# Fitting a minibinder to a COQ10 START domain protein

How does a binder grip a surface that offers few large side chains to hold? The target, a coenzyme Q-binding protein COQ10 START domain-containing protein from Actinomycetes, poses this problem. Its site combines glycine-rich loops, where backbone is exposed, with a helix on which alanines and a leucine lie beside a charged arginine.

Target sequence: MSTLEKHVDVGVPIAKAWDSLHRMEDYPRFVEGVRDARTEAGRRAHLDVEAGGRSREIEAEVSDHEDERVMEWHTTGAPELTGSFSLQPLDQNHTRVRTRIEYDPDTLREAFGGPKGFAQANAIERLVGSDLAHLKDYLEQGR

Starting binder, 64 residues: SIEEDLERIKEILEKLSEDEPKFMMTIELDGDTYFVIKDSEENKYVVFYEDENGNDQEVELPIQ

All structures and binding effects here are computed, so experiments might tell a different story.

The binder lays a β-sheet across the site. Its first strand faces the target's loops, while the other three reach the helix. Each variant is made from the running best, initially the starting design, and compared with it.

## 1. F23A and M24S

Binder F23, in a loop, rests against target E32, G33 and A51. Its neighbour M24, on strand 1, touches target A51, G52 and F112. With both shortened, the variant is predicted to bind more tightly and becomes the running best.

A23 keeps the contact with target E32. Binder S24 and T26 now hydrogen-bond to the backbone of target G52, and binder F35 gains contact with target G52 and G113. Smaller side chains probably let the sheet settle against the loops, though neither change can be credited alone.

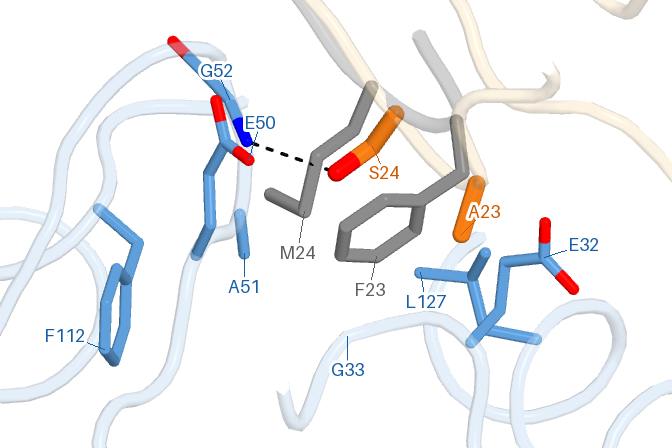
F23A and M24S near target E32, A51, G52 and F112, with old side chains gray, new ones orange and target residues blue. Here and below, any dashes link polar atoms that lie close in one sampled model; some don't hold up in repeat predictions, and the text doesn't count them.

## 2. V46A and F48N

On binder strand 3, V46 touches target R126, and F48 covers target P115, A119 and A123. When they become alanine and asparagine, computed binding goes down sharply, and the changes are dropped.

The binder can no longer be placed reliably on the target. Loss of nonpolar surface at the centre of the interface is the likely cause.

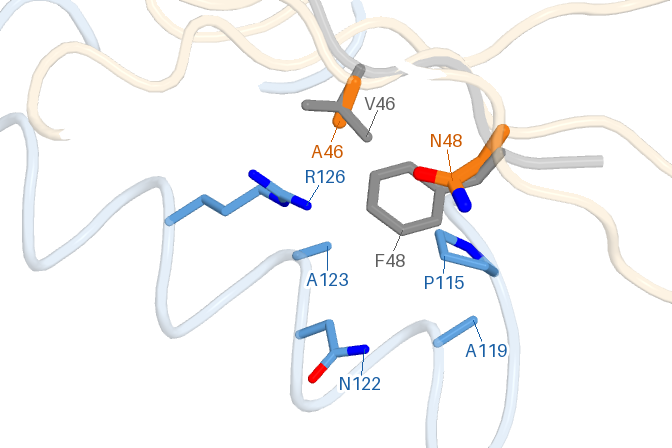
V46A and F48N beside target P115, A119, A123 and R126.

## 3. D56Q

Binder D56, on strand 4, lies against target A119. Glutamine removes its charge and adds a methylene. The variant ranks higher, and D56Q is carried forward.

Q56 reaches target P115 as well as A119, although binder E58 loses its salt bridge to target R126. A longer, neutral side chain plausibly suits this nonpolar patch better than a carboxylate.

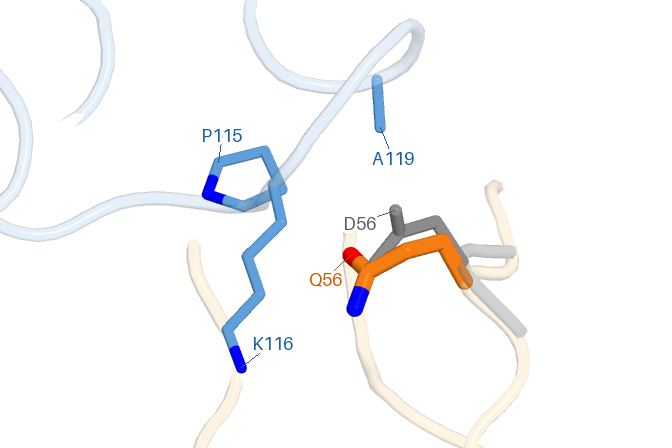
D56Q with target P115, K116 and A119.

## 4. S24Q and F48Y

Binder S24, which hydrogen-bonds to the backbone of target G52, grows into glutamine. Binder F48, lying over target P115, A119 and A123, gains a hydroxyl. This variant is predicted to bind far more weakly and is set aside.

No dependable binding arrangement emerges. Glutamine may crowd the target's loop, or the hydroxyl may be buried without a partner, but the two effects cannot be separated.

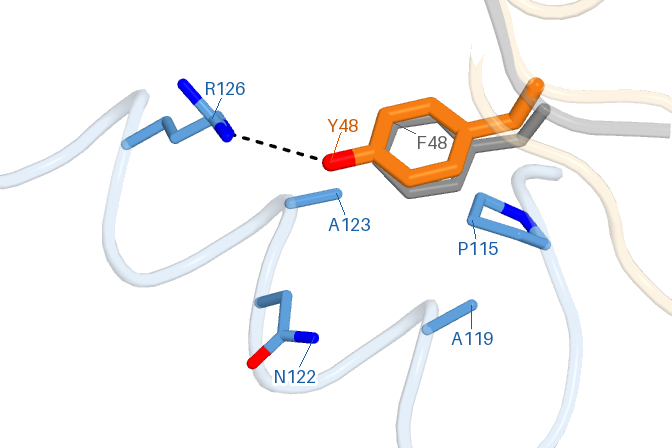
F48Y among target P115, A119, N122 and A123.

## 5. F48V

Valine replaces the binder ring that covers target P115, A119 and A123. The variant ranks far lower, so F48 stays.

The modelled position of the binder becomes uncertain. Because this is a single change, it suggests that being hydrophobic is not enough here: valine is probably too short to span the patch.

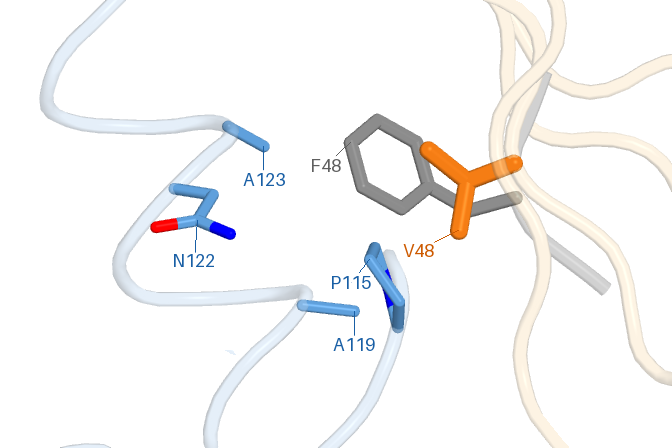
F48V facing target P115, A119, N122 and A123.

## 6. T26M, E41A and E58Q

Binder T26, on strand 1, hydrogen-bonds to the backbone of target G52. Binder E41, in a loop, touches target G129, and binder E58, on strand 4, hydrogen-bonds to target N122. Changing all three sends computed binding steeply down, and the running best stands.

Q58 keeps its hydrogen bond, but M26 only grazes the target's loops and A41 hardly meets the helix. Methionine lacks threonine's hydroxyl, so the lost bond to target G52 is a plausible cause, though it is not isolated.

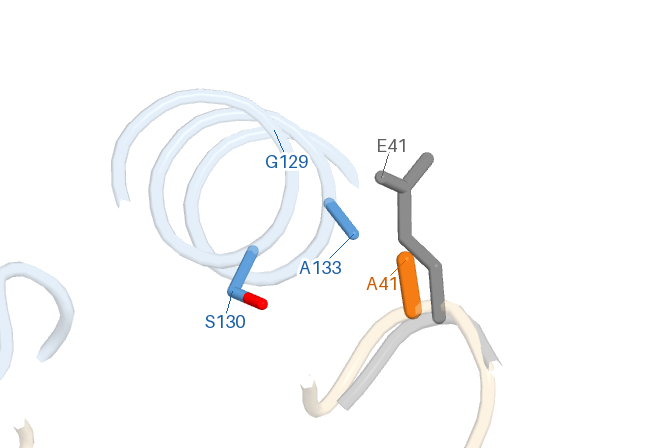
E41A near target G129, S130 and A133.

## 7. I37V, K38R and Q56L

On binder strand 2, I37 sits against target A123, R126 and L127, while K38 brushes target L127 and S130. Binder Q56 touches target P115 and A119. The variant ranks much lower and is not kept.

V37 loses contact with target R126, and L56 with target P115. Meanwhile binder R38 forms a salt bridge with target E32, binder E58 regains target R126, and binder F48 reaches target N122. These mixed gains and losses do not explain so large a fall.

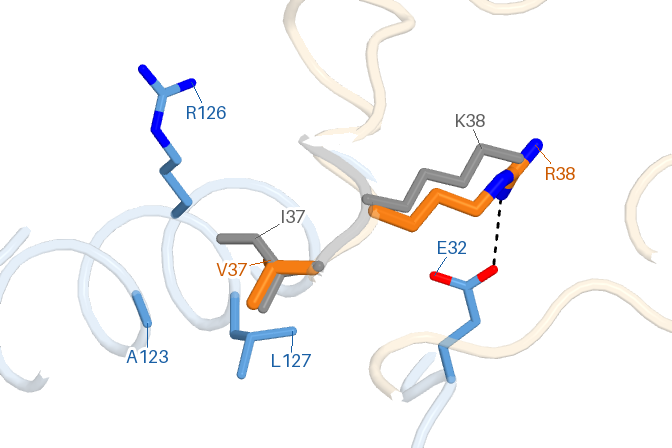
I37V and K38R with target E32, A123, R126 and L127.

## 8. V46M

Binder V46, which rests against target R126, becomes a longer, more flexible methionine. The design is predicted to bind much more weakly, and valine is retained.

The prediction gives no trustworthy placement. Methionine may crowd the target arginine where the binder's acidic residues meet it, and it also gives up the β-branching that suits a strand.

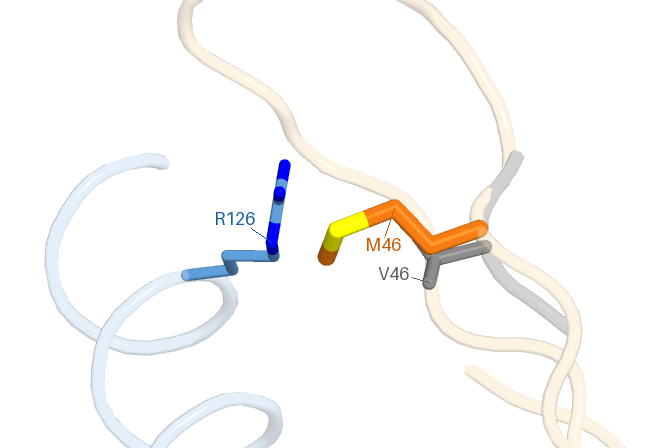
V46M beside target R126, with the variant laid onto the earlier design's pose.

## 9. I37V, K38R and E41V

The strand 2 changes return, at binder I37 (against target A123, R126 and L127) and K38 (near target L127 and S130). Binder E41, which touches target G129, also becomes valine. Computed binding goes up, and all three changes enter the running best.

V37 holds target A123 and L127, and binder F48 gains target N122. R38 and V41 only skim the helix, so the contacts offer no clear reason for the gain. The contrast with variant 7 points to keeping Q56, introducing V41, or both.

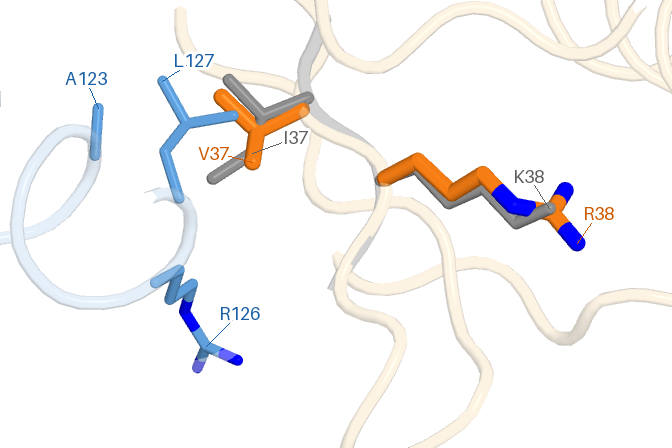
I37V and K38R alongside target A123, R126 and L127.

## 10. V41E, E42N and Q56D

Binder V41 lightly touches target G129, S130 and A133, and binder Q56 lies on target A119. Both revert to their starting residues, while binder E42, a loop residue salt-bridged to target R126, becomes asparagine. The result ranks far lower and is discarded.

E41 meets target G129 again and D56 still touches target A119, but N42 finds no lasting partner. The lost salt bridge probably matters, although the reversions also undo changes from earlier gains.

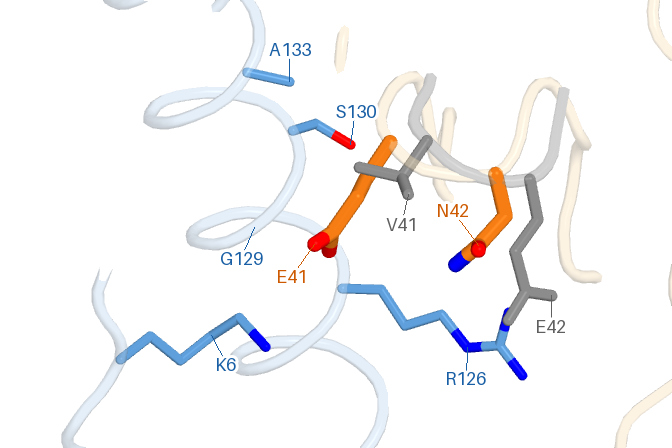
V41E and E42N near target R126, G129, S130 and A133.

## 11. M25S

Binder M25, on strand 1, makes only glancing contact with target G52 and G53. With serine there, computed binding is about the same, and the running best keeps methionine.

S25 is just as marginal to the interface, suggesting that methionine's bulk contributes little.

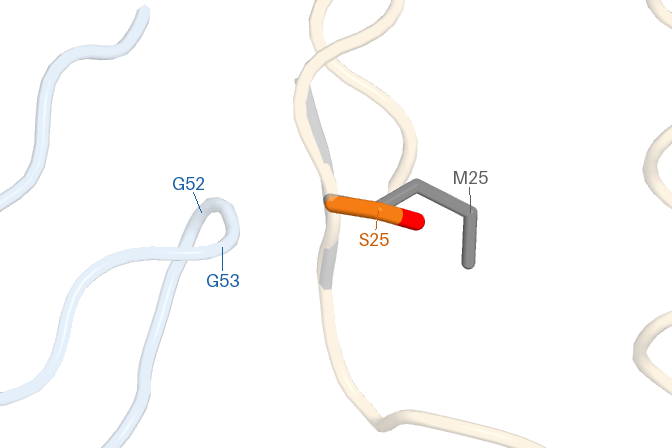
M25S next to target G52 and G53.

## 12. M25L

The same binder methionine, at the fringe of target G52 and G53, becomes leucine. The variant ranks about level with the running best and does not replace it.

L25 also scarcely meets those glycines. Side chains alternate faces along a strand, so this one, between binder S24 and T26, probably points away from the site.

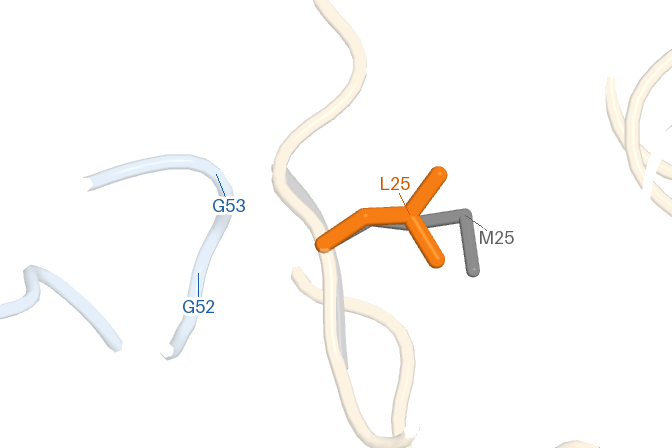
M25L next to target G52 and G53.

## 13. R38H and V41Q

Binder R38 brushes target S130, and binder V41 skims target G129, S130 and A133. With histidine and glutamine in their places, the design is predicted to bind more weakly, and neither is adopted.

H38 remains peripheral. Q41 settles against target G129, S130 and A133 and hydrogen-bonds to the G129 backbone, while binder S40 trades packing against target S130 for a hydrogen bond. The contacts do not explain the decline, though exposed hydrogen bonds often gain little over bonds to water.

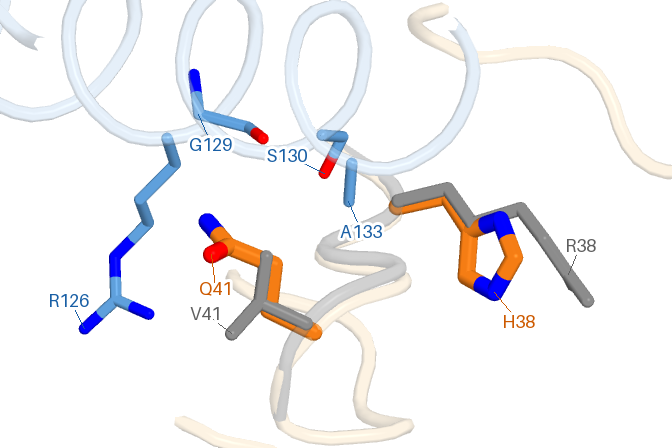
R38H and V41Q with target R126, G129, S130 and A133.

## 14. V37A and F48L

Binder V37 touches target A123 and L127, and binder F48 spans target P115, A119, N122 and A123. Shrinking both makes computed binding go down a long way, so the running best is unchanged.

No reliable complex is predicted. Both replacements are nonpolar, but together they probably leave too little volume to fill the space against the helix.

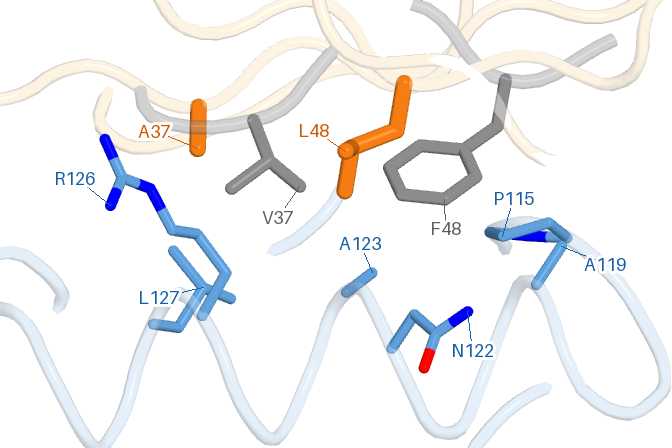
V37A and F48L facing target P115, A119, A123 and L127.

## 15. S24N

In the running best, binder S24 hydrogen-bonds to the backbone of target G52 and touches target L127. Asparagine is also polar, but larger. It ranks far lower, and serine stays.

N24 keeps the hydrogen bond and touches target A51. However, binder K22 loses its salt bridge to target E50, and binder F35 loses target G113. The extra bulk seems to disturb the surrounding fit.

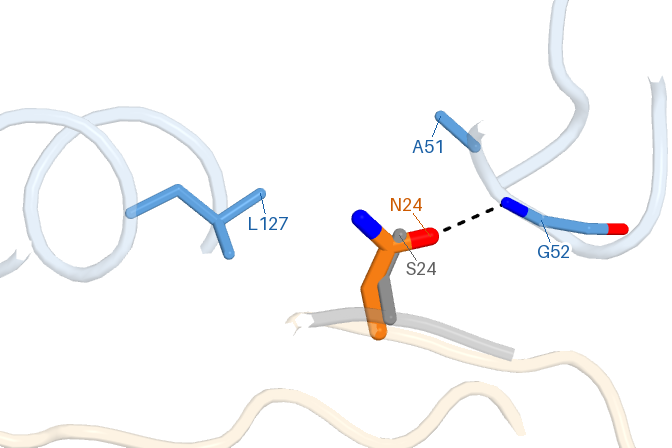
S24N among target A51, G52 and L127.

## 16. F48I

Isoleucine replaces binder F48 over target P115, A119, N122 and A123. The variant is predicted to bind far more weakly and is dropped.

As with valine, the binding geometry is left unresolved. A branched aliphatic side chain apparently cannot reproduce the ring's reach and flat face.

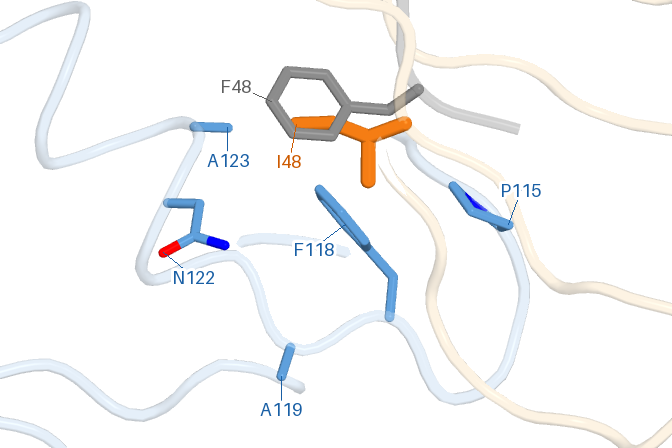
F48I beside target P115, F118, A119, N122 and A123.

## 17. A23T and F35L

Binder A23 touches target E32, while binder F35, on strand 2, lies across target G52, G113, G114 and P115. With threonine and leucine there, computed binding goes down greatly, and neither is kept.

The binder has no convincing placement. A flat ring suits exposed glycine backbone, making its loss a likely cause, but added bulk at binder position 23 could also contribute.

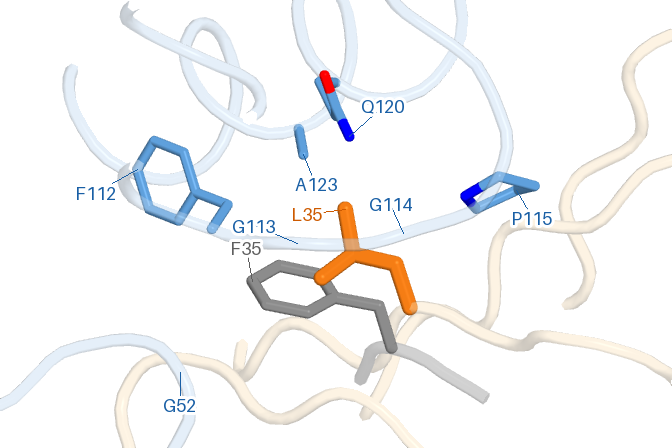
F35L against target G52, G113, G114 and P115.

## 18. S24I

Binder S24, bonded to the backbone of target G52 and touching target L127, becomes nonpolar isoleucine. This variant ranks much lower, leaving the running best in place.

I24 contacts target A51 and L127 but loses the hydrogen bond. Binder K22 again parts from target E50, and binder F35 loses target G52. Together with S24N, this suggests that the position needs a small side chain, ideally one that can hydrogen-bond.

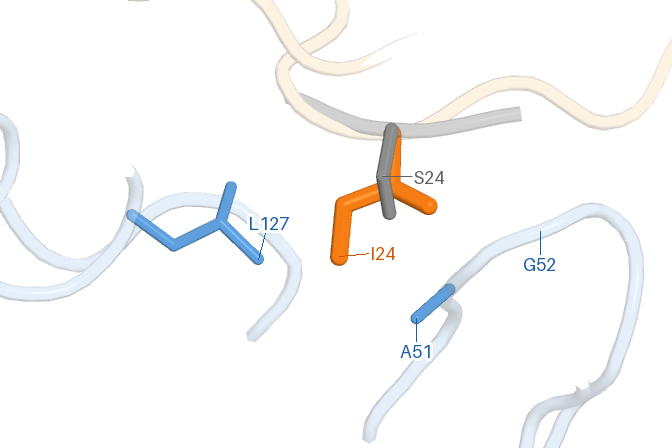
S24I among target A51, G52 and L127.

## What this target wants from a binder

The best design overall is variant 9, which carries F23A, M24S, I37V, K38R, E41V and D56Q. It is predicted to bind far more tightly than the start, and its interface is modelled with confidence.

Final sequence: SIEEDLERIKEILEKLSEDEPKASMTIELDGDTYFVVRDSVENKYVVFYEDENGNQQEVELPIQ

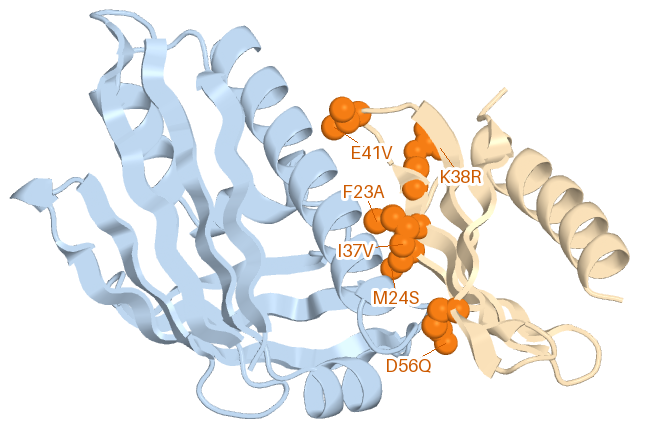
The final complex, with the target pale blue, the binder pale orange and side chains that differ from the start as orange spheres.

The predictions favor flat, nonpolar rings over the target's small residues. The clearest case is binder F48, over target P115, A119, N122 and A123, where every variant that replaces it ranks far lower. Binder F35 appears to do similar work on the glycine loops, although it is never changed alone. Compact valines at binder positions 37 and 46 complete the packing against the helix.

Beside target G52, the predictions favor small residues: binder A23, with S24 and T26 hydrogen-bonding to the target backbone. Around target R126, the best design keeps acidic binder residues D39, E42 and E60. Binder K22 pairs with target E50, binder S40 bonds to target S130 and H134, and binder E58 bonds to target N122. Glutamine is favored over aspartate at binder position 56, while position 25 tolerates both serine and leucine.

The predictions argue against enlarging binder S24, lengthening V46 to methionine or trading F48 for an aliphatic residue. They also caution against judging a change by its added contacts, since a new hydrogen bond or salt bridge at the rim can accompany weaker computed binding.